An arginine on a helix near the start of the target sequence sat in the middle of this binding site, with acidic antibody side chains pairing with its charge and nonpolar ones lying against it. The target was arginine--tRNA ligase from the Terrabacteria group, and the binder was an antibody Fv. Nothing was measured at the bench: every structure and outcome here was a computed prediction.

Target sequence: MQYAHARICSILRKAAAEAGIEDWEALSPDELAAKLNLDDAKLELLTHESELALMKAIDGFTDLVAGAARDRAPFRLTHYAQDLAGLFHSFYTNCRVLGEEAELTKARLALVDAARINLAQTLGLLGVSAPAVM

Starting antibody: VH: QLQLQESGPGLVKPSETLTLTCTVSGGSIINSSYVWVWIRQPPGKGLEWIGHILYDGEADYNPSLKSRVTVSVDTSKNQFSLKLNSVAATDTALYYCARQPYPDKEDGDEIWGQGTLVTVSS VL: QSALTQPASVSGSPGQSITISCTGTSSDPYDIDDVSWYQQHPGKAPELMIYKDSKRPSGVSDRFSGSKSGNTASLTISGLQAEDEADYYCSSVINITTVVFGGGTKLTVL

Structure prediction before any mutation:
């Protein structure tokens, strides 16, 4: 999961380099996403089954976290992180991110960034849970 | 200077489990900037990536080997290991361990062991 | 899993420049990414010559250069020398965490 997160960050860096963004090598993932203007992406362009499955898993995160906290079942977060990584691999296998039509590339980059953020949040919550066990 | 040394049996019987260990010296395996890698090379053939592991135990594997392979790390011994189950003659190869930078790093500081030959034969 | 295609062999004379290609398969939905090049002399471990498509590690001669265009990467060796005679492998990352190697190219310096 941590290695996959690092690879996802590299996709954003490559996108920024291709867009001609200055000092892209020194920018954080959040700064890269901001300079790529991903918040105005046309998400309706994301129609492949692997895209939809990944989007559905991201949308379900808040409810999953609430349920795991209520039931005192932190292992659900571990399973979610593994599932999220697997769904990202399926998306990336079936859907070319860079080198497509500009609006589709932007929509796919927005999905890439959303997956990055969600994976980082999940790992962060697992890290907080791990110190309580130690 | 950081060095990697493979160790393990040179001969393994078919259907048994191959276990190899890579010992890291001159530096720590506990390092968030690098991943610890296993690669093999059958005699007279090309390189095949087996998998890698982070010092906290997170691993990724070659899909063609995933059902039979496990990589593990022992930070107290400064070592990481390869287990390959149910070996066959096609698993005969020179096995390398290596240290590679994380994907988001801009350095090319990659280090390989010398390799150890493993023969699968009855 | 997808393989990377390299020519089986290339040759050149001392002082010449040569180029070794590395191409991803058309059945792979991904272009090759994060391409590395390795030099392997007989009986020795591979040595990294190029990483991230075109970057040279510290200590690697500037006679070695890498480039990538679309789904094809190239290693160019200028001013060929006898010690450049070796096997050369490309590698690429596919599907986020999986690494694949090319089949290798034997360089002969005549």
């Amino acid at each position: 999961m941590q290695y996959a997160h690092a690879r996802i960050c590299s996709i954003l860096r490559k996108a920024a380099a291709e867009a001609g963004i200055e000092d892209w090598e020194a920018l954080s993932p959040d700064e890269l996403a901001a300079k790529l203007n991903l918040d105005d992406a046309k998400l309706e362009l994301l129609t492949h089954e692997s895209e939809l499955a990944l989007m559905k898993a991201i949308d379900g995160f808040t409810d999953l976290v609430a349920g795991a906290a209520r039931d005192r079942a932190p292992f659900r977060l571990t399973h979610y992180a593994q599932d999220l990584a697997g769904l990202f691999h399926s998306f990336y296998t079936n859907c070319r991110v860079l080198g497509e039509e500009a609006e589709l590339t932007k929509a796919r980059l927005a999905l890439v960034d959303a997956a990055r953020i969600n994976l980082a949040q999940t790992l962060g919550l697992l890290g907080v849970s791990a110190p309580a066990v130690m | 200077q950081l060095q990697l040394q493979e160790s393990g049996p040179g001969l393994v019987k078919p259907s048994e489990t191959l276990t190899l260990t890579c010992t890291v010296s001159g530096g720590s395996i506990i390092n968030s900037s690098y991943v610890w890698v296993w690669i093999r090379q059958p005699p007279g053939k090309g390189l095949e990536w087996i998998g890698h592991i982070l010092y906290d135990g997170e691993a990724d594997y070659n899909p063609s080997l995933k059902s039979r392979v496990t990589v593990s790390v022992d930070t107290s011994k400064n070592q990481f290991s390869l287990k390959l189950n149910s070996v066959a003659a096609t698993d005969t190869a020179l096995y390398y361990c290596a240290r590679q930078p994380y994907p988001d790093k801009e350095d090319g500081d990659e280090i390989w062991g010398q390799g150890t030959l493993v023969t699968v034969s009855s | 899993q997808s393989a990377l295609t390299q020519p089986a062999s290339v040759s050149g004379s001392p002082g010449q420049s040569i180029t070794i290609s590395c191409t991803g398969t058309s059945s792979d939905p991904y272009d090759i990414d994060d391409v590395s090049w390795y030099q392997q002399h007989p009986g020795k471990a591979p040595e990294l010559m190029i990483y991230k498509d075109s970057k040279r590690p510290s200590g690697v001669s500037d006679r070695f250069s890498g480039s990538k265009s679309g789904n094809t990467a190239s290693l160019t060796i200028s001013g060929l020398q006898a010690e450049d005679e070796a096997d050369y492998y490309c590698s690429s990352v596919i599907n986020i965490t999986t690494v694949v190697f090319g089949g290798g190219t034997k360089l002969t310096v005549l």

Residues are numbered sequentially along each chain, not by an antibody convention. That central arginine was target Arg7. The heavy chain gathered around nearby target Tyr3, while the light chain reached target Phe88 through Arg96, where a helix gave way to a loop.

## Trial 1: Light-chain 96

Predicted affinity rose over the starting design with light-chain Ile96→Leu. In CDR-L3, isoleucine had rested against target Ala4, Arg7, Phe88, His89 and Tyr92. Leucine kept all but Ala4, along with a backbone hydrogen bond to Arg7. Moving the side-chain branch outward may have suited this largely aromatic patch, although heavy-chain Glu106 also gained contact with target Arg13 and Trp24. This variant became the running best.

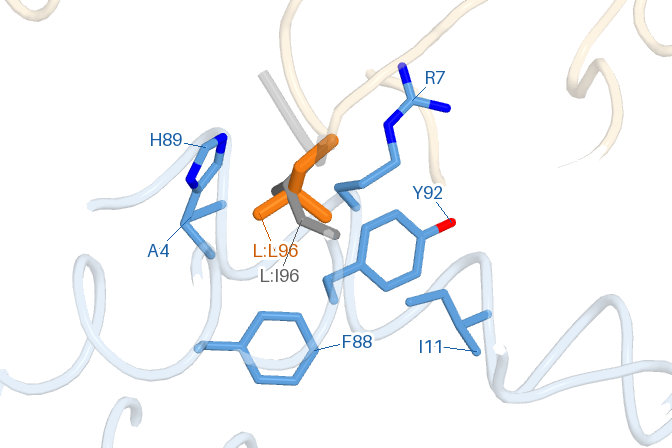
Light-chain Ile96→Leu, with the old side chain gray, the new one orange, and target residues including Arg7, Phe88, His89 and Tyr92 blue. Only one of the repeated predictions is pictured each time, with dashes for its possible hydrogen bonds; the text goes by what most predictions agree on, which may be fewer bonds.

## Trial 2: Light-chain 30

Light-chain Tyr30→Gln was expected to enhance affinity greatly. The CDR-L1 tyrosine had leaned on target Tyr92 and Arg96. Glutamine still touched Tyr92 and also hydrogen-bonded to the backbone of target Tyr92, Cys95 and Val97. Where a helix ends, backbone groups are often left without partners, and a slender amide that both donates and accepts hydrogen bonds probably served them well. The swap was carried forward.

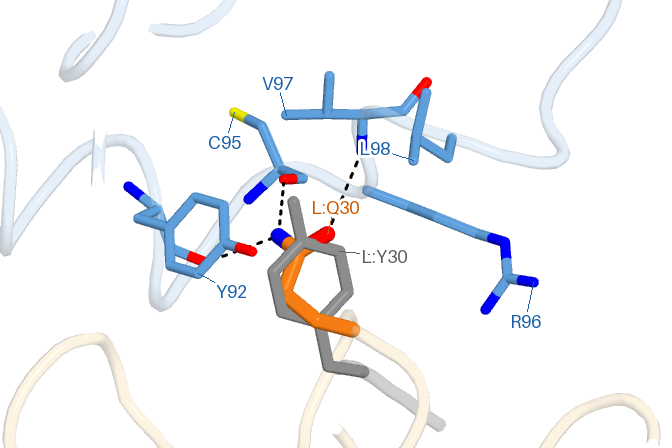
Light-chain Tyr30→Gln beside target Tyr92, Cys95, Arg96 and Val97.

## Trial 3: Tryptophan at light-chain 30

With light-chain Gln30→Trp, predicted affinity fell sharply. Tryptophan lay against target Tyr92 and Thr93 but made none of glutamine's hydrogen bonds to the backbone, and heavy-chain Tyr102 lost its contacts too. A broad ring apparently could not substitute for well-placed polar atoms. Glutamine stayed.

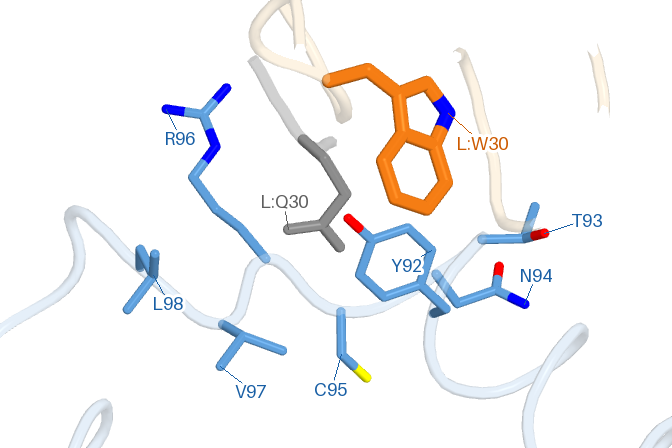
Light-chain Gln30→Trp with the target stretch from Tyr92 to Leu98.

## Trial 4: Leucine at light-chain 30

Light-chain Gln30→Leu was predicted to be damaging. Leucine touched target Tyr92 and Thr93, but its side chain cannot hydrogen-bond. Because it is close to glutamine in size, this result pointed to the missing amide, more than bulk alone, as the problem. The running best was unchanged.

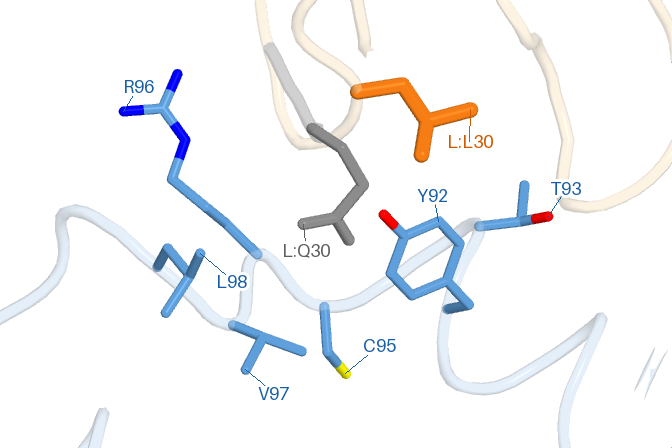
Light-chain Gln30→Leu near target Tyr92, Thr93, Cys95 and Val97.

## Trial 5: Light-chain 93 and 95

The paired swap light-chain Val93→Leu + Asn95→Gly was predicted to be advantageous. Within CDR-L3, leucine pressed against target Arg7 as valine had. Asparagine had made a backbone hydrogen bond to target His89 and touched Thr93, whereas glycine's backbone bonded to Arg7.

Elsewhere, heavy-chain Glu106 gained a salt bridge to target Arg13, and light-chain Asp34 lost one to target Arg7. Glycine's flexibility may have let the loop resettle, but neither swap was tested alone, so neither could take the credit. Both entered the running best.

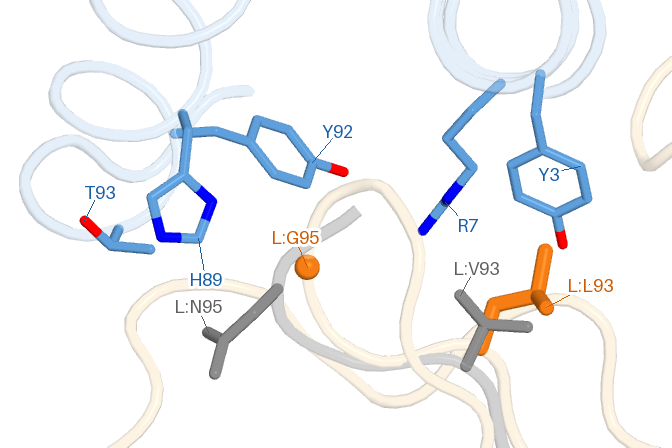
Light-chain Val93→Leu + Asn95→Gly with target Tyr3, Arg7, His89, Tyr92 and Thr93.

## Trial 6: Heavy-chain 56

Heavy-chain Asp56→His left predicted affinity about the same. The CDR-H2 aspartate had only grazed target Gln2, while histidine lay against it and formed a hydrogen bond. Such a bond may do little more than replace one with water, which could explain why added contact brought no clear benefit. The swap was not kept.

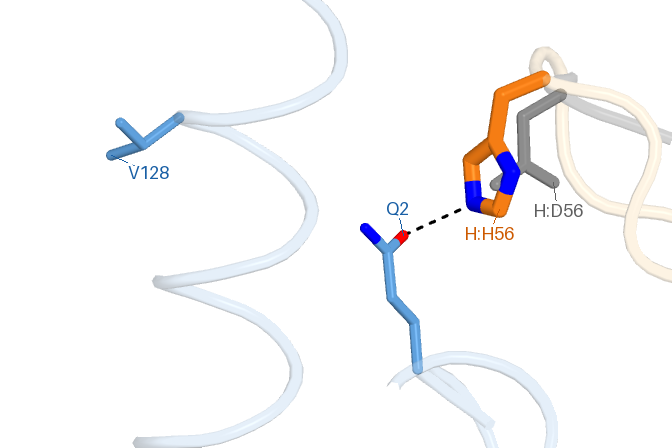
Heavy-chain Asp56→His alongside target Gln2 and Val128.

## Trial 7: Heavy-chain 103

A large fall in predicted affinity followed heavy-chain Pro103→Trp. This CDR-H3 proline had nestled against target Tyr3, Ala6 and Arg7. Tryptophan kept the first two and reached Ser10 but lost Arg7, and neighboring heavy-chain Asp104 and Glu106 also gave up contacts. Proline's compact, rigid ring probably held the loop in a shape that the much larger residue disturbed. Proline was retained.

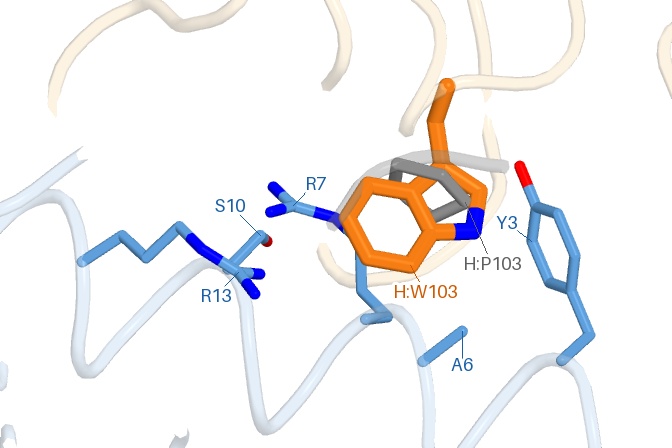
Heavy-chain Pro103→Trp among target Tyr3, Ala6, Arg7, Ser10 and Arg13.

## Trial 8: Heavy-chain 32

Heavy-chain Ser32→Gly was predicted to be tolerated, with little change either way. Neither residue made a lasting contact with the target from this CDR-H1 position, so removing the small polar side chain presumably cost the interface nothing. The running best kept serine.

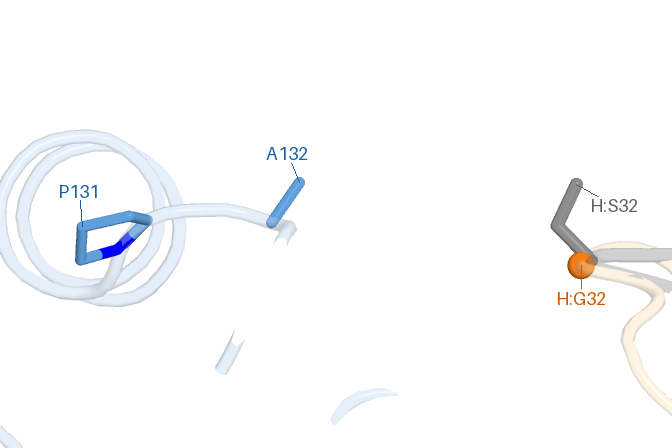
Heavy-chain Ser32→Gly shown with target Pro131 and Ala132.

## Trial 9: Light-chain 53

Predicted affinity held roughly steady after light-chain Asp53→Gly. The CDR-L2 aspartate had formed a salt bridge with target Lys14, and glycine had no consistent partner. That bridge appeared dispensable, perhaps because light-chain Asp33 also paired with the same lysine. The swap was set aside.

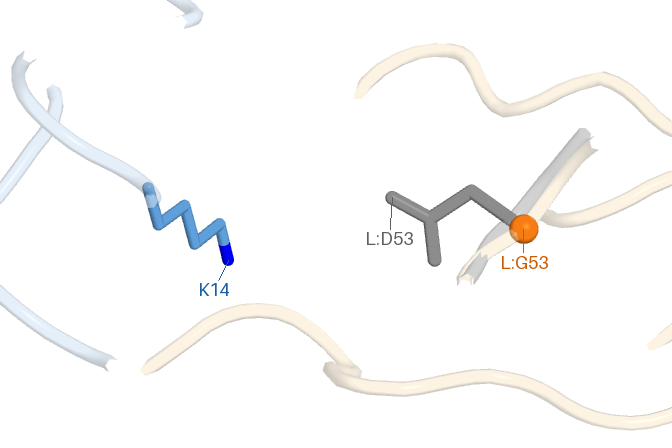
Light-chain Asp53→Gly and target Lys14.

## Trial 10: Heavy-chain 106

Heavy-chain Glu106→Asp was expected to reduce affinity. From CDR-H3, glutamate had formed a salt bridge with target Arg13 and touched Trp24 and Glu25, despite sharing the latter's charge. Aspartate, equally negative but one carbon shorter, maintained none of these contacts. Reach therefore seemed to matter here, and glutamate remained.

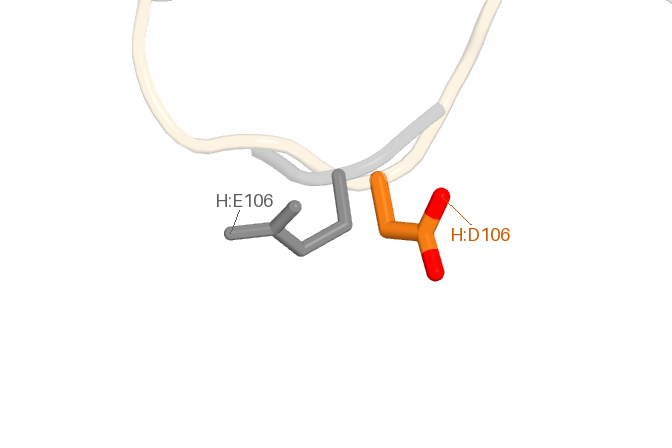
Heavy-chain Glu106→Asp, with the previous binder overlaid on the new pose and no target residue drawn.

## Trial 11: Heavy-chain 30

Heavy-chain Ile30→Tyr made no appreciable difference to predicted affinity. Neither isoleucine nor the larger aromatic residue engaged the target consistently, suggesting that this part of CDR-H1 lay outside the working interface. Isoleucine stayed in the running best.

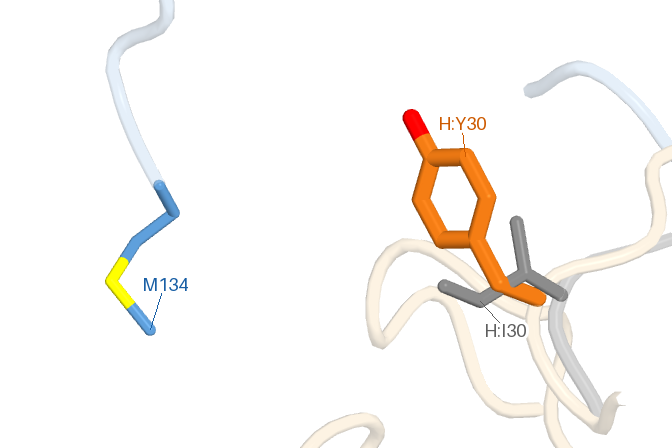
Heavy-chain Ile30→Tyr shown with target Met134.

## Trial 12: Aspartate at light-chain 30

Light-chain Gln30→Asp was predicted to be severely damaging. Glutamine's bonds to the backbone of target Tyr92, Cys95 and Val97 vanished, leaving aspartate without a stable contact. Adjacent light-chain Pro29 also lost its backbone hydrogen bond to target Arg96. Polarity alone was apparently insufficient: aspartate is shorter, and its charged side chain cannot donate a hydrogen bond to a backbone carbonyl. Glutamine was kept.

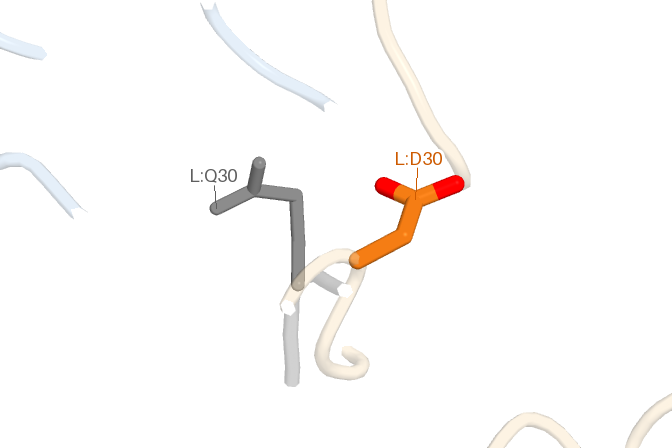
Light-chain Gln30→Asp, with the earlier binder superimposed on the new pose and no target residue drawn.

## Trial 13: Heavy-chain 52

Affinity was expected to stay about level with heavy-chain His52→Trp. Both rings rested on target Tyr3 from CDR-H2, but with tryptophan present, heavy-chain Leu54 lost its own contact with that tyrosine. The larger ring may simply have traded one contact for another. It was not adopted.

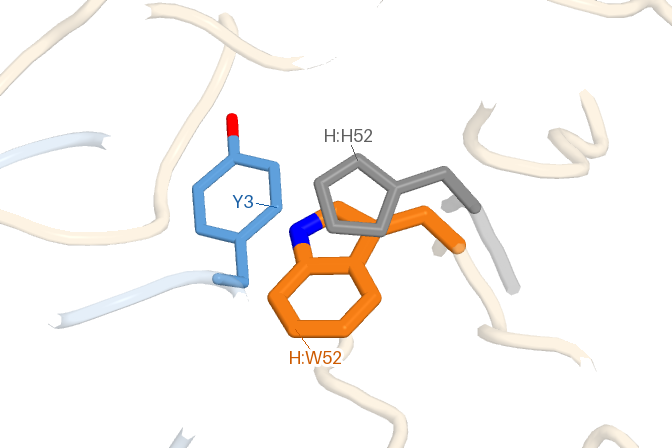
Heavy-chain His52→Trp next to target Tyr3.

## Trial 14: Light-chain 31

Light-chain Asp31→Ile was expected to reduce affinity greatly. The CDR-L1 aspartate had formed a salt bridge with target Arg96. Isoleucine instead lay along target Thr93 through Arg96 and made a backbone-to-backbone hydrogen bond with Thr93, while light-chain Pro29 lost contact with target Thr93 and Asn94. Nonpolar contact on this polar stretch probably could not repay the lost charge pairing and the rearrangement around it. Aspartate was retained.

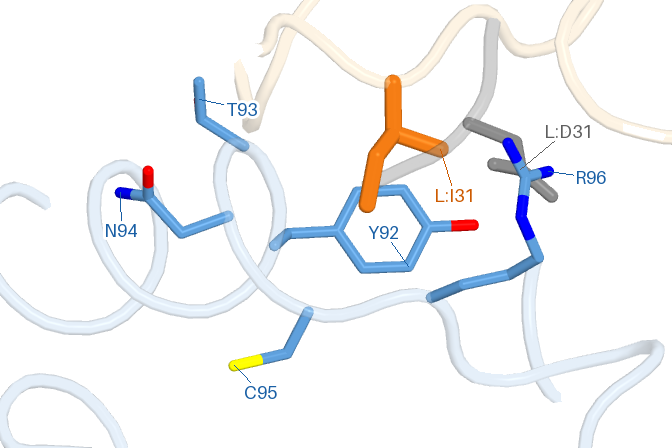
Light-chain Asp31→Ile with target Tyr92 through Arg96, the previous binder overlaid on the new pose.

## The overall best design

The best design came from trial 5 and carried light-chain Tyr30→Gln + Val93→Leu + Asn95→Gly + Ile96→Leu. Its predicted affinity was far above that of the start, and its interface was modelled with confidence.

Final antibody: VH: QLQLQESGPGLVKPSETLTLTCTVSGGSIINSSYVWVWIRQPPGKGLEWIGHILYDGEADYNPSLKSRVTVSVDTSKNQFSLKLNSVAATDTALYYCARQPYPDKEDGDEIWGQGTLVTVSS VL: QSALTQPASVSGSPGQSITISCTGTSSDPQDIDDVSWYQQHPGKAPELMIYKDSKRPSGVSDRFSGSKSGNTASLTISGLQAEDEADYYCSSLIGLTTVVFGGGTKLTVL

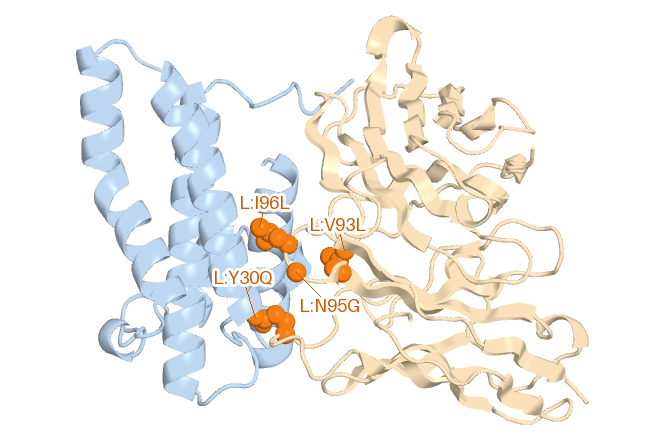
The whole final complex, with the target pale blue, the binder pale orange, and side chains that differ from the start as orange spheres.

In the light chain, the predictions favored glutamine at position 30, whose amide met the target backbone at the helix end, and aspartate at 31 opposite target Arg96. They also favored leucine at light-chain 96 against target Arg7, Phe88 and His89, with light-chain Leu93 and Gly95 as a pair beside that arginine. In the heavy chain, they preferred a compact proline at 103 and a glutamate at 106 long enough to reach target Arg13, while either ring tested at 52 served against target Tyr3.

The swaps at heavy-chain 30, 32 and 56 and light-chain 53 mattered little. The changes to avoid, by these predictions, were replacing the light-chain Gln30 amide with an aromatic, aliphatic or short acidic side chain, making light-chain 31 nonpolar, putting bulk at heavy-chain 103, and shortening heavy-chain 106.